User: The target is the polymerase beta nucleotidyltransferase domain-containing protein from Brachyspira hampsonii.

Target sequence: MPFIQKQIILKKLEKEGANKITIFGSFVKKEKSVFNDKSDIDILVNFKETKSMFEIMRIKNELEQMLSRKVDLVPENSIKDYMIESIEENKEVLL

Starting minibinder: MEKEIGIKAAREAIKYLEKKDYKSATKKMIKLYEYLKKYNKKAEKKLNKIFNAFMKGKYIEDEEEQKKHADKYRKKMIKLLKKYLKEEQ

A model of the two together, with the target as the first chain:
Amino acid sequence: MPFIQKQIILKKLEKEGANKITIFGSFVKKEKSVFNDKSDIDILVNFKETKSMFEIMRIKNELEQMLSRKVDLVPENSIKDYMIESIEENKEVLL
Amino acid sequence: MEKEIGIKAAREAIKYLEKKDYKSATKKMIKLYEYLKKYNKKAEKKLNKIFNAFMKGKYIEDEEEQKKHADKYRKKMIKLLKKYLKEEQ
């Protein structure tokens, strides 16, 4: 991932109150589901104060506009066991 | 005039939920959420709670279970939004 895109992600999420930011390779998802389109960038994030899913979706949408790429913003408290291996394989910690 | 923003967003969200167009419905519910956050905290908390429960479906591994979860909360969200509209009128 280009350095400039990493800086956009870091600065935007820090401004929104993130205290942990990890980019990871996509876990193998279906091409589409009721909840998901396939994303280009998957981001594991923790916020100092819990955000509603509405706020997380707003931030995701704003990041997608800034990057012109599909983003999936995953809160740490949403991780399920089946996701762990995919998250660990190609992670890059930004914060 | 501000009340019309919330009423319009709720009506549009219901229409998209009835079509199972979750992307469009979510965009309208985000607009409603931002309105309610400023003008009606009680309604904001109710909408936030049910949307959070709906979005837990995103991480359900089994596709059939995920679809059932989405449909269950689609119906609940429609019911909540209709109740909100009735109270605002």

Expert: Every structure and every verdict on binding here is a computed prediction, not a measurement.

User: The first step is F51E. Binder F51, in helix 3, packs against target M53, F54 and M57. What happens?

Expert: It scores far below the parent sequence, with no reliable pose. A charged carboxylate probably cannot replace an aromatic ring on this hydrophobic patch.

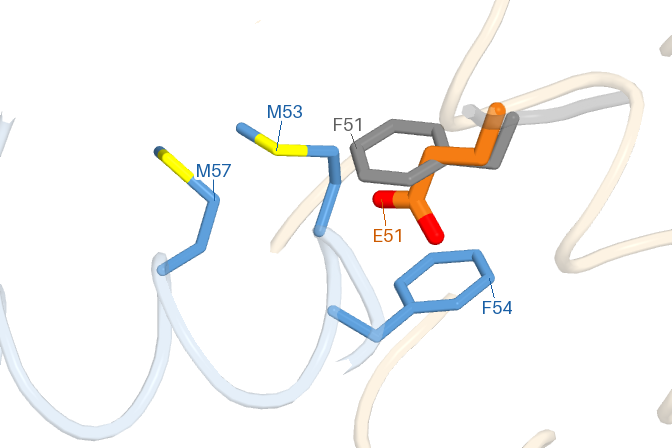
F51E overlaid on the parent's pose near target M53, F54 and M57, with the old side chain gray, the new orange and target residues blue. Dashes in these pictures mark polar contacts in a single prediction; the text counts only contacts that most of the models share.

User: What about G57Y, where the binder's glycine only grazes target F35?

Expert: It is predicted to bind more weakly. The tyrosine packs on F35 and hydrogen-bonds to target D37, while binder K23 loses its salt bridge to D37 and two hydrogen bonds vanish elsewhere. The added bulk may shift the fit.

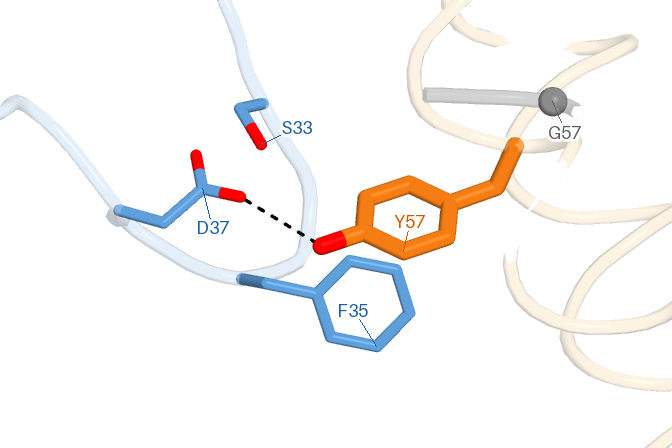
G57Y with target S33, F35 and D37.

User: Next is Y22D+L47R+F51M+F54S. These binder residues touch target V34, F54, the M53/F54/M57 patch and F35, respectively.

Expert: The set is predicted to be strongly deleterious, and no dependable pose emerges. Changing four hydrophobic contacts together probably costs too much packing, though no single swap can be blamed.

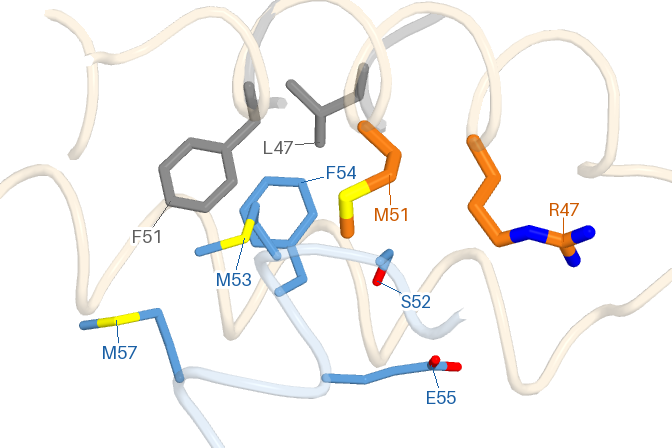
F51M and L47R overlaid on the parent's pose near target S52 through E55 and M57.

User: And F51A+E61L? Besides F51 on its patch, this changes the binder's loop residue E61, which rests on target Y82.

Expert: The pair is far inferior by the score. L61 keeps Y82 and adds a backbone hydrogen bond to target K30, but A51 reaches only target F54. Losing both methionine contacts is the likelier cause.

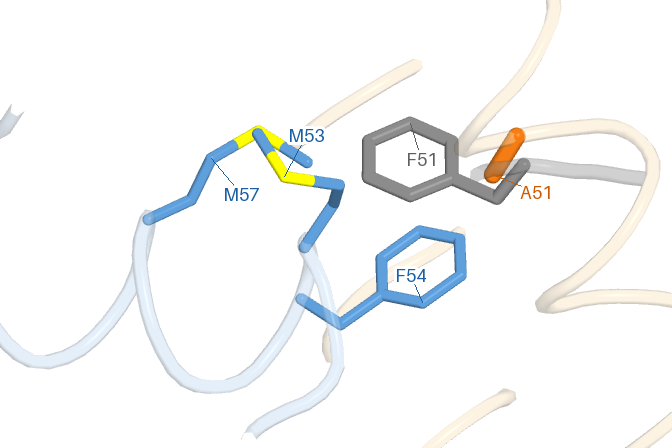
F51A with target M53, F54 and M57.

User: How does E34Y fare? Binder E34, in helix 2, just brushes target R58.

Expert: It scores above the parent sequence and takes its place. Y34 packs against target E55 and R58 and hydrogen-bonds to R58, which binder I30 now touches too. A ring lying along these long side chains plausibly outweighs the hydrogen bonds lost elsewhere.

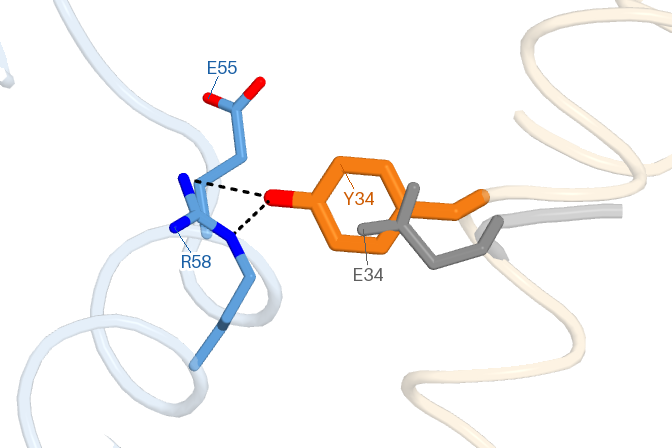
E34Y with target E55 and R58.

User: Now N52A+A53E+E61L+Q66E. Binder N52 packs on target M53, while the other three have no steady contact in this parent sequence.

Expert: Together they are expected to enhance affinity, and all four carry forward. E66, in helix 4, forms a salt bridge with target K30, hydrogen-bonds to S33 and the V34 backbone, and packs on F35. L61 meets target Y82, A52 skims M53, and E53 makes no lasting contact. Anchoring the K30 loop may explain the gain, but no swap is isolated.

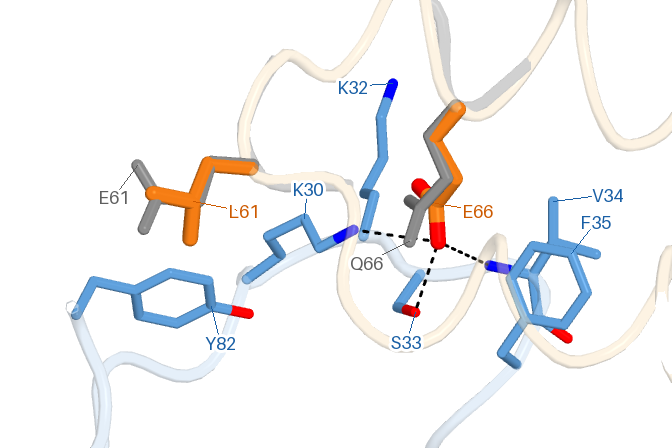
Q66E and E61L, with the old binder overlaid on the new pose, near target K30, K32 through F35, and Y82.

User: Binder K58 packs on target F35 and N36 and forms a salt bridge with D72. What does K58L do?

Expert: The swap is predicted to be deleterious. Leucine keeps the packing but cannot pair with D72, suggesting that this position benefits from a polar group.

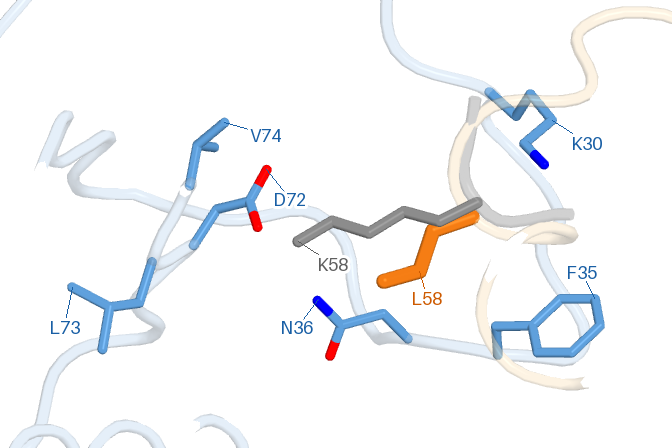
K58L with target K30, F35, N36 and D72 through V74.

User: And L47F, where the binder's leucine sits against target F54?

Expert: It is predicted to be neutral, so L47 stays. The phenylalanine hardly reaches target F54, while binder T26 picks up target M57. Extra bulk seems to buy nothing here.

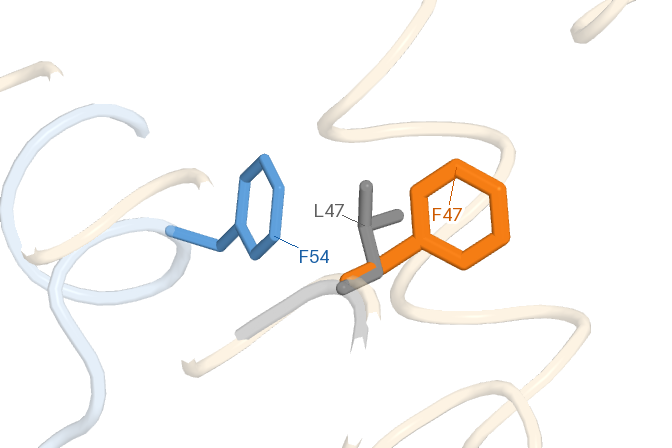
L47F with target F54.

User: Consider M55Y+K58A+L61E+E66G. Binder M55 touches target F35 and M53, K58 pairs with D72, L61 touches Y82, and E66 holds the K30 loop.

Expert: This variant is predicted to bind much more weakly. Y55 adds target M57 and E61 keeps Y82, but A58 retains only F35 and G66 scarcely meets V34. Losing both salt bridges is a plausible reason.

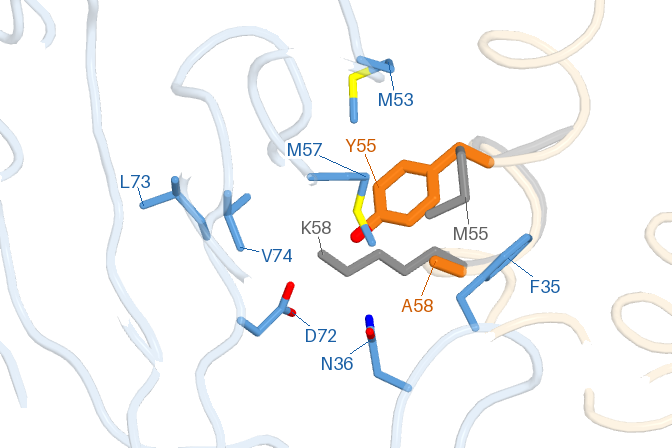
M55Y and K58A with target F35, N36, M53, M57 and D72 through V74.

User: What of F51V+E66T, changing the binder's contacts with the M53/F54/M57 patch and the K30 loop?

Expert: It scores far below the parent sequence. V51 touches only target F54. T66 hydrogen-bonds to target K30 and packs on F35, but the salt bridge is gone. Both replacements may be too short.

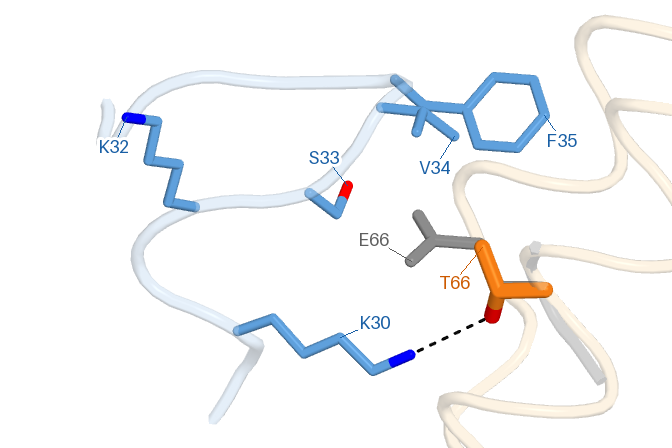
E66T with target K30 and K32 through F35.

User: Then F51H+K58R+E66D+A70N? Binder F51 covers its patch, K58 pairs with target D72, E66 with K30, and A70 lies against V34 and F35.

Expert: A large reduction in affinity is expected. H51 keeps only target F54, R58 and N70 make glancing contacts, and D66 makes no steady one. Both salt bridges disappear despite the conserved charges, so geometry probably matters too.

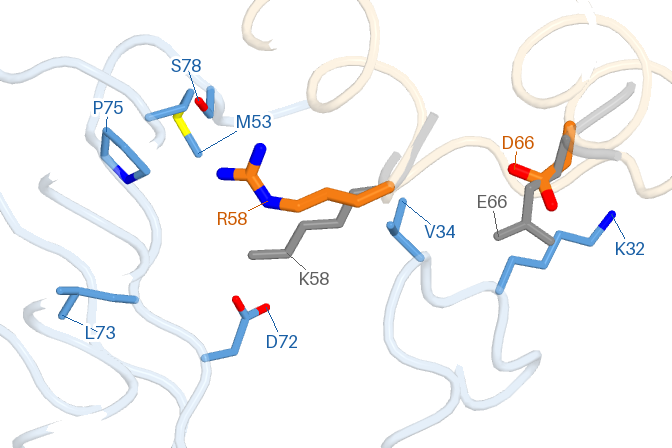
K58R and E66D with target K32, V34, M53, D72, L73, P75 and S78.

User: Next comes Y22K+M29I+Y33R+A52E. Binder Y22 touches target V34, M29 touches F54, and A52 grazes M53. Y33 packs on target F54 and hydrogen-bonds to S52 and E55.

Expert: The result is far inferior by the score, without a trustworthy pose. New charges beside hydrophobic surfaces may be responsible, but the swaps cannot be separated.

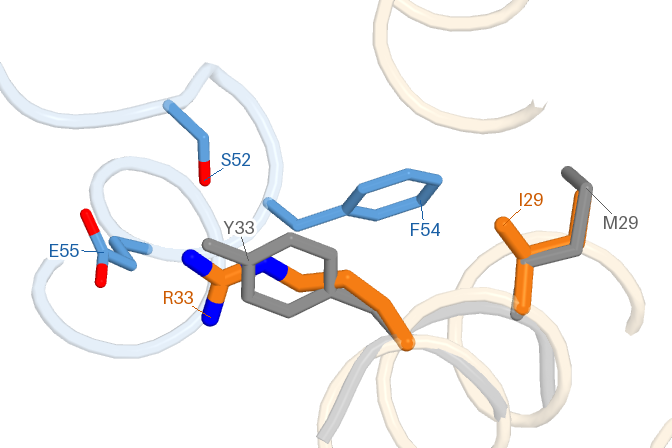
Y33R and M29I overlaid on the parent's pose near target S52, F54 and E55.

User: How about M55L alone? The binder's methionine contacts target F35 and M53.

Expert: It is predicted to bind more weakly. Leucine keeps both contacts and adds target M57, so its contacts don't explain the drop. Methionine's flexibility may simply fit better.

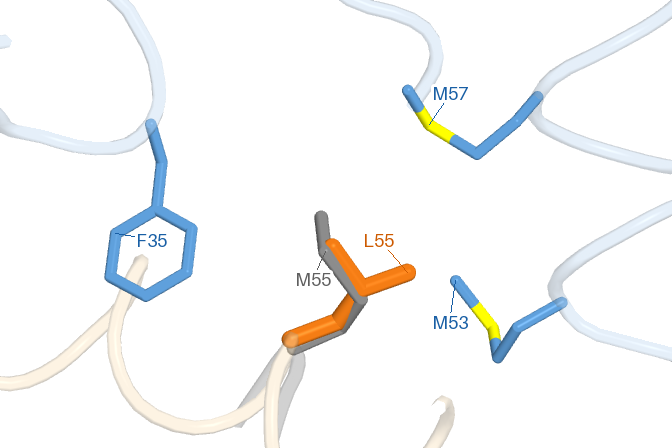
M55L with target F35, M53 and M57.

User: And K23E+K58H? Binder K23 pairs with target D37 but lies near the like-charged K70. K58 touches target F35 and N36 and pairs with D72.

Expert: The pair is predicted to be beneficial and becomes the parent sequence. H58 packs on F35, hydrogen-bonds to D72 and makes a backbone hydrogen bond to target K30. E23 loses the salt bridge and sits near another like charge, target E64. Binder Y59 gains target M53 while releasing K80, Y82 and M83. Histidine's mix of packing and polarity may help, though neither swap is tested alone.

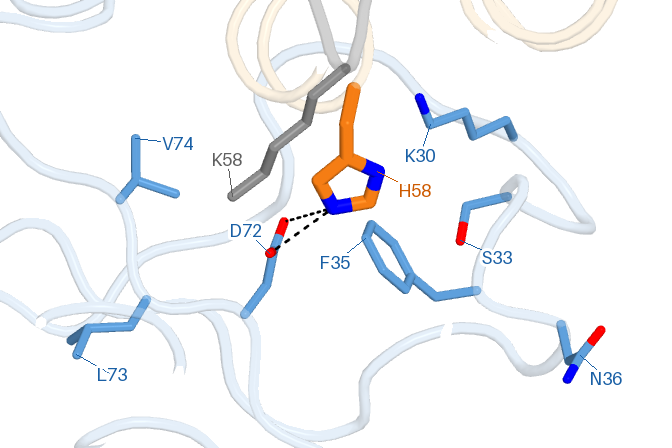
K58H with target K30, S33, F35, N36 and D72 through V74.

User: What about Y22A+N48Q+Y59A+I60T? Binder Y22 touches target V34 and F35, N48 skims S52 through F54, Y59 spans M53, D72 through P75 and S78, and I60 meets M83.

Expert: It scores far below the parent sequence and yields no reliable pose. Removing two tyrosine rings, particularly the widely connected Y59, probably strips away too much surface.

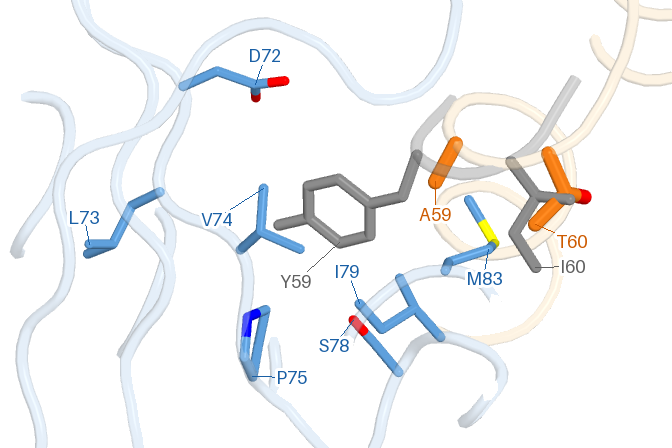
Y59A and I60T overlaid on the parent's pose near target D72 through P75, S78, I79 and M83.

User: Binder Y84, in helix 4, has no steady target contact. What does Y84W do?

Expert: It scores about level, so Y84 remains. Tryptophan makes no lasting contact either, which likely explains the indifference.

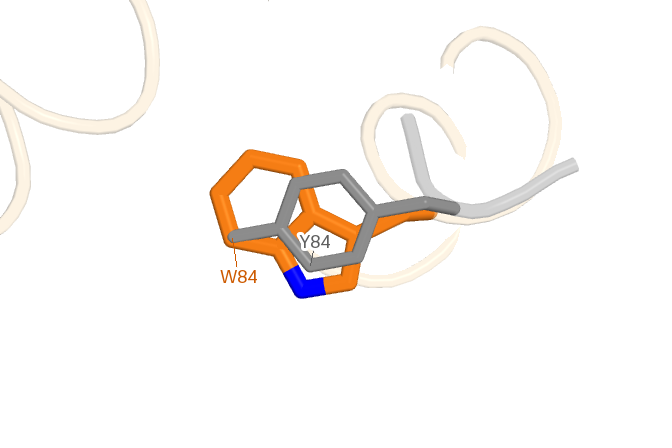
Y84W, with no target residue close enough to draw.

User: Now Y22F+K27S+I30P+N48F. Binder Y22 rests on target V34 and F35, and I30 on M57 and R58. K27 brushes target N61, and N48 brushes S52 through F54.

Expert: These are expected to reduce affinity sharply, and the pose is unresolved. Proline could disrupt helix 2, although the other swaps may contribute.

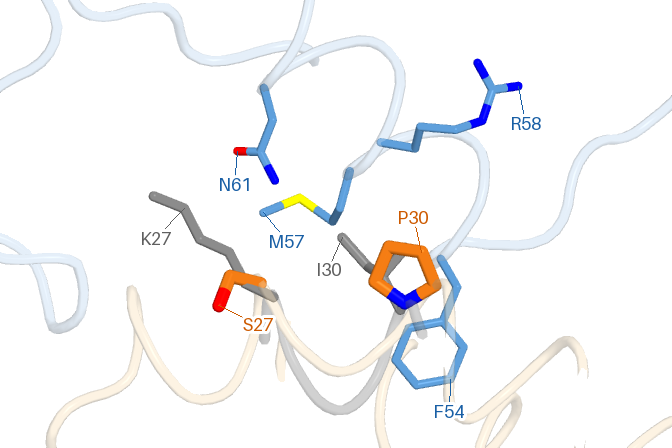
I30P and K27S overlaid on the parent's pose near target F54, M57, R58 and N61.

User: And F51L+A52L? Binder F51 covers target M53, F54 and M57, and A52 lightly touches M53.

Expert: The pair is predicted to be strongly deleterious, with no dependable pose. Leucine may cover the patch less well than phenylalanine, or L52 may crowd M53.

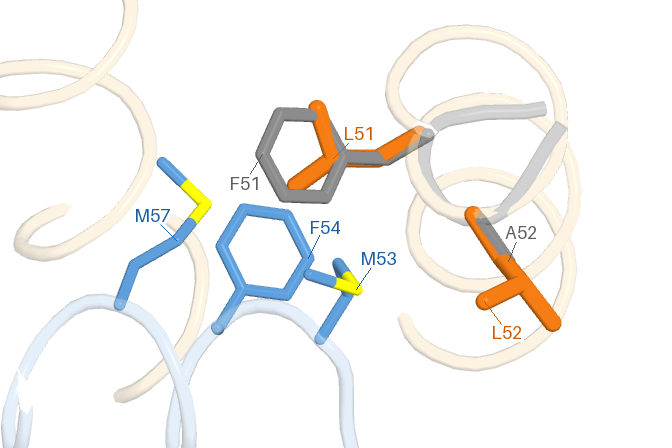
F51L and A52L overlaid on the parent's pose near target M53, F54 and M57.

User: Which design comes out best, and what does this target want?

Expert: The best carries K23E+E34Y+N52A+A53E+K58H+E61L+Q66E and scores far above the start, with a confidently predicted interface.

Final sequence: MEKEIGIKAAREAIKYLEKKDYESATKKMIKLYYYLKKYNKKAEKKLNKIFAEFMKGHYILDEEEEKKHADKYRKKMIKLLKKYLKEEQ

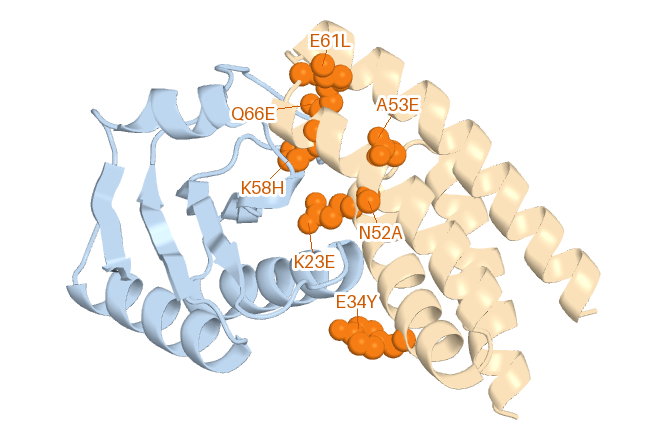
The final complex, with the target pale blue, the binder pale orange and side chains that differ from the start as orange spheres.

The predictions favor hydrophobic cover for target M53, F54 and M57, centered on binder F51 and supported by M29, I30, L47 and M55. Every variant replacing F51 scores far lower, though only F51E tests it alone.

Around that core, they favor binder Y33 and Y34 along target E55 and R58, Y22 and F54 against target V34 and F35, and Y59 across target D72 through P75. Binder position 58 appears to need both packing on F35 and a polar partner for D72, as histidine offers, while glutamate at 66 reaches target K30. Several of these preferences rest on combined swaps.

The predictions argue against charge or smaller side chains at binder position 51, leucine at 55 or 58, tyrosine at 57, and probably shorter side chains at 59 or 66 and proline in helix 2. Larger residues at 47 and 84 bring no predicted gain.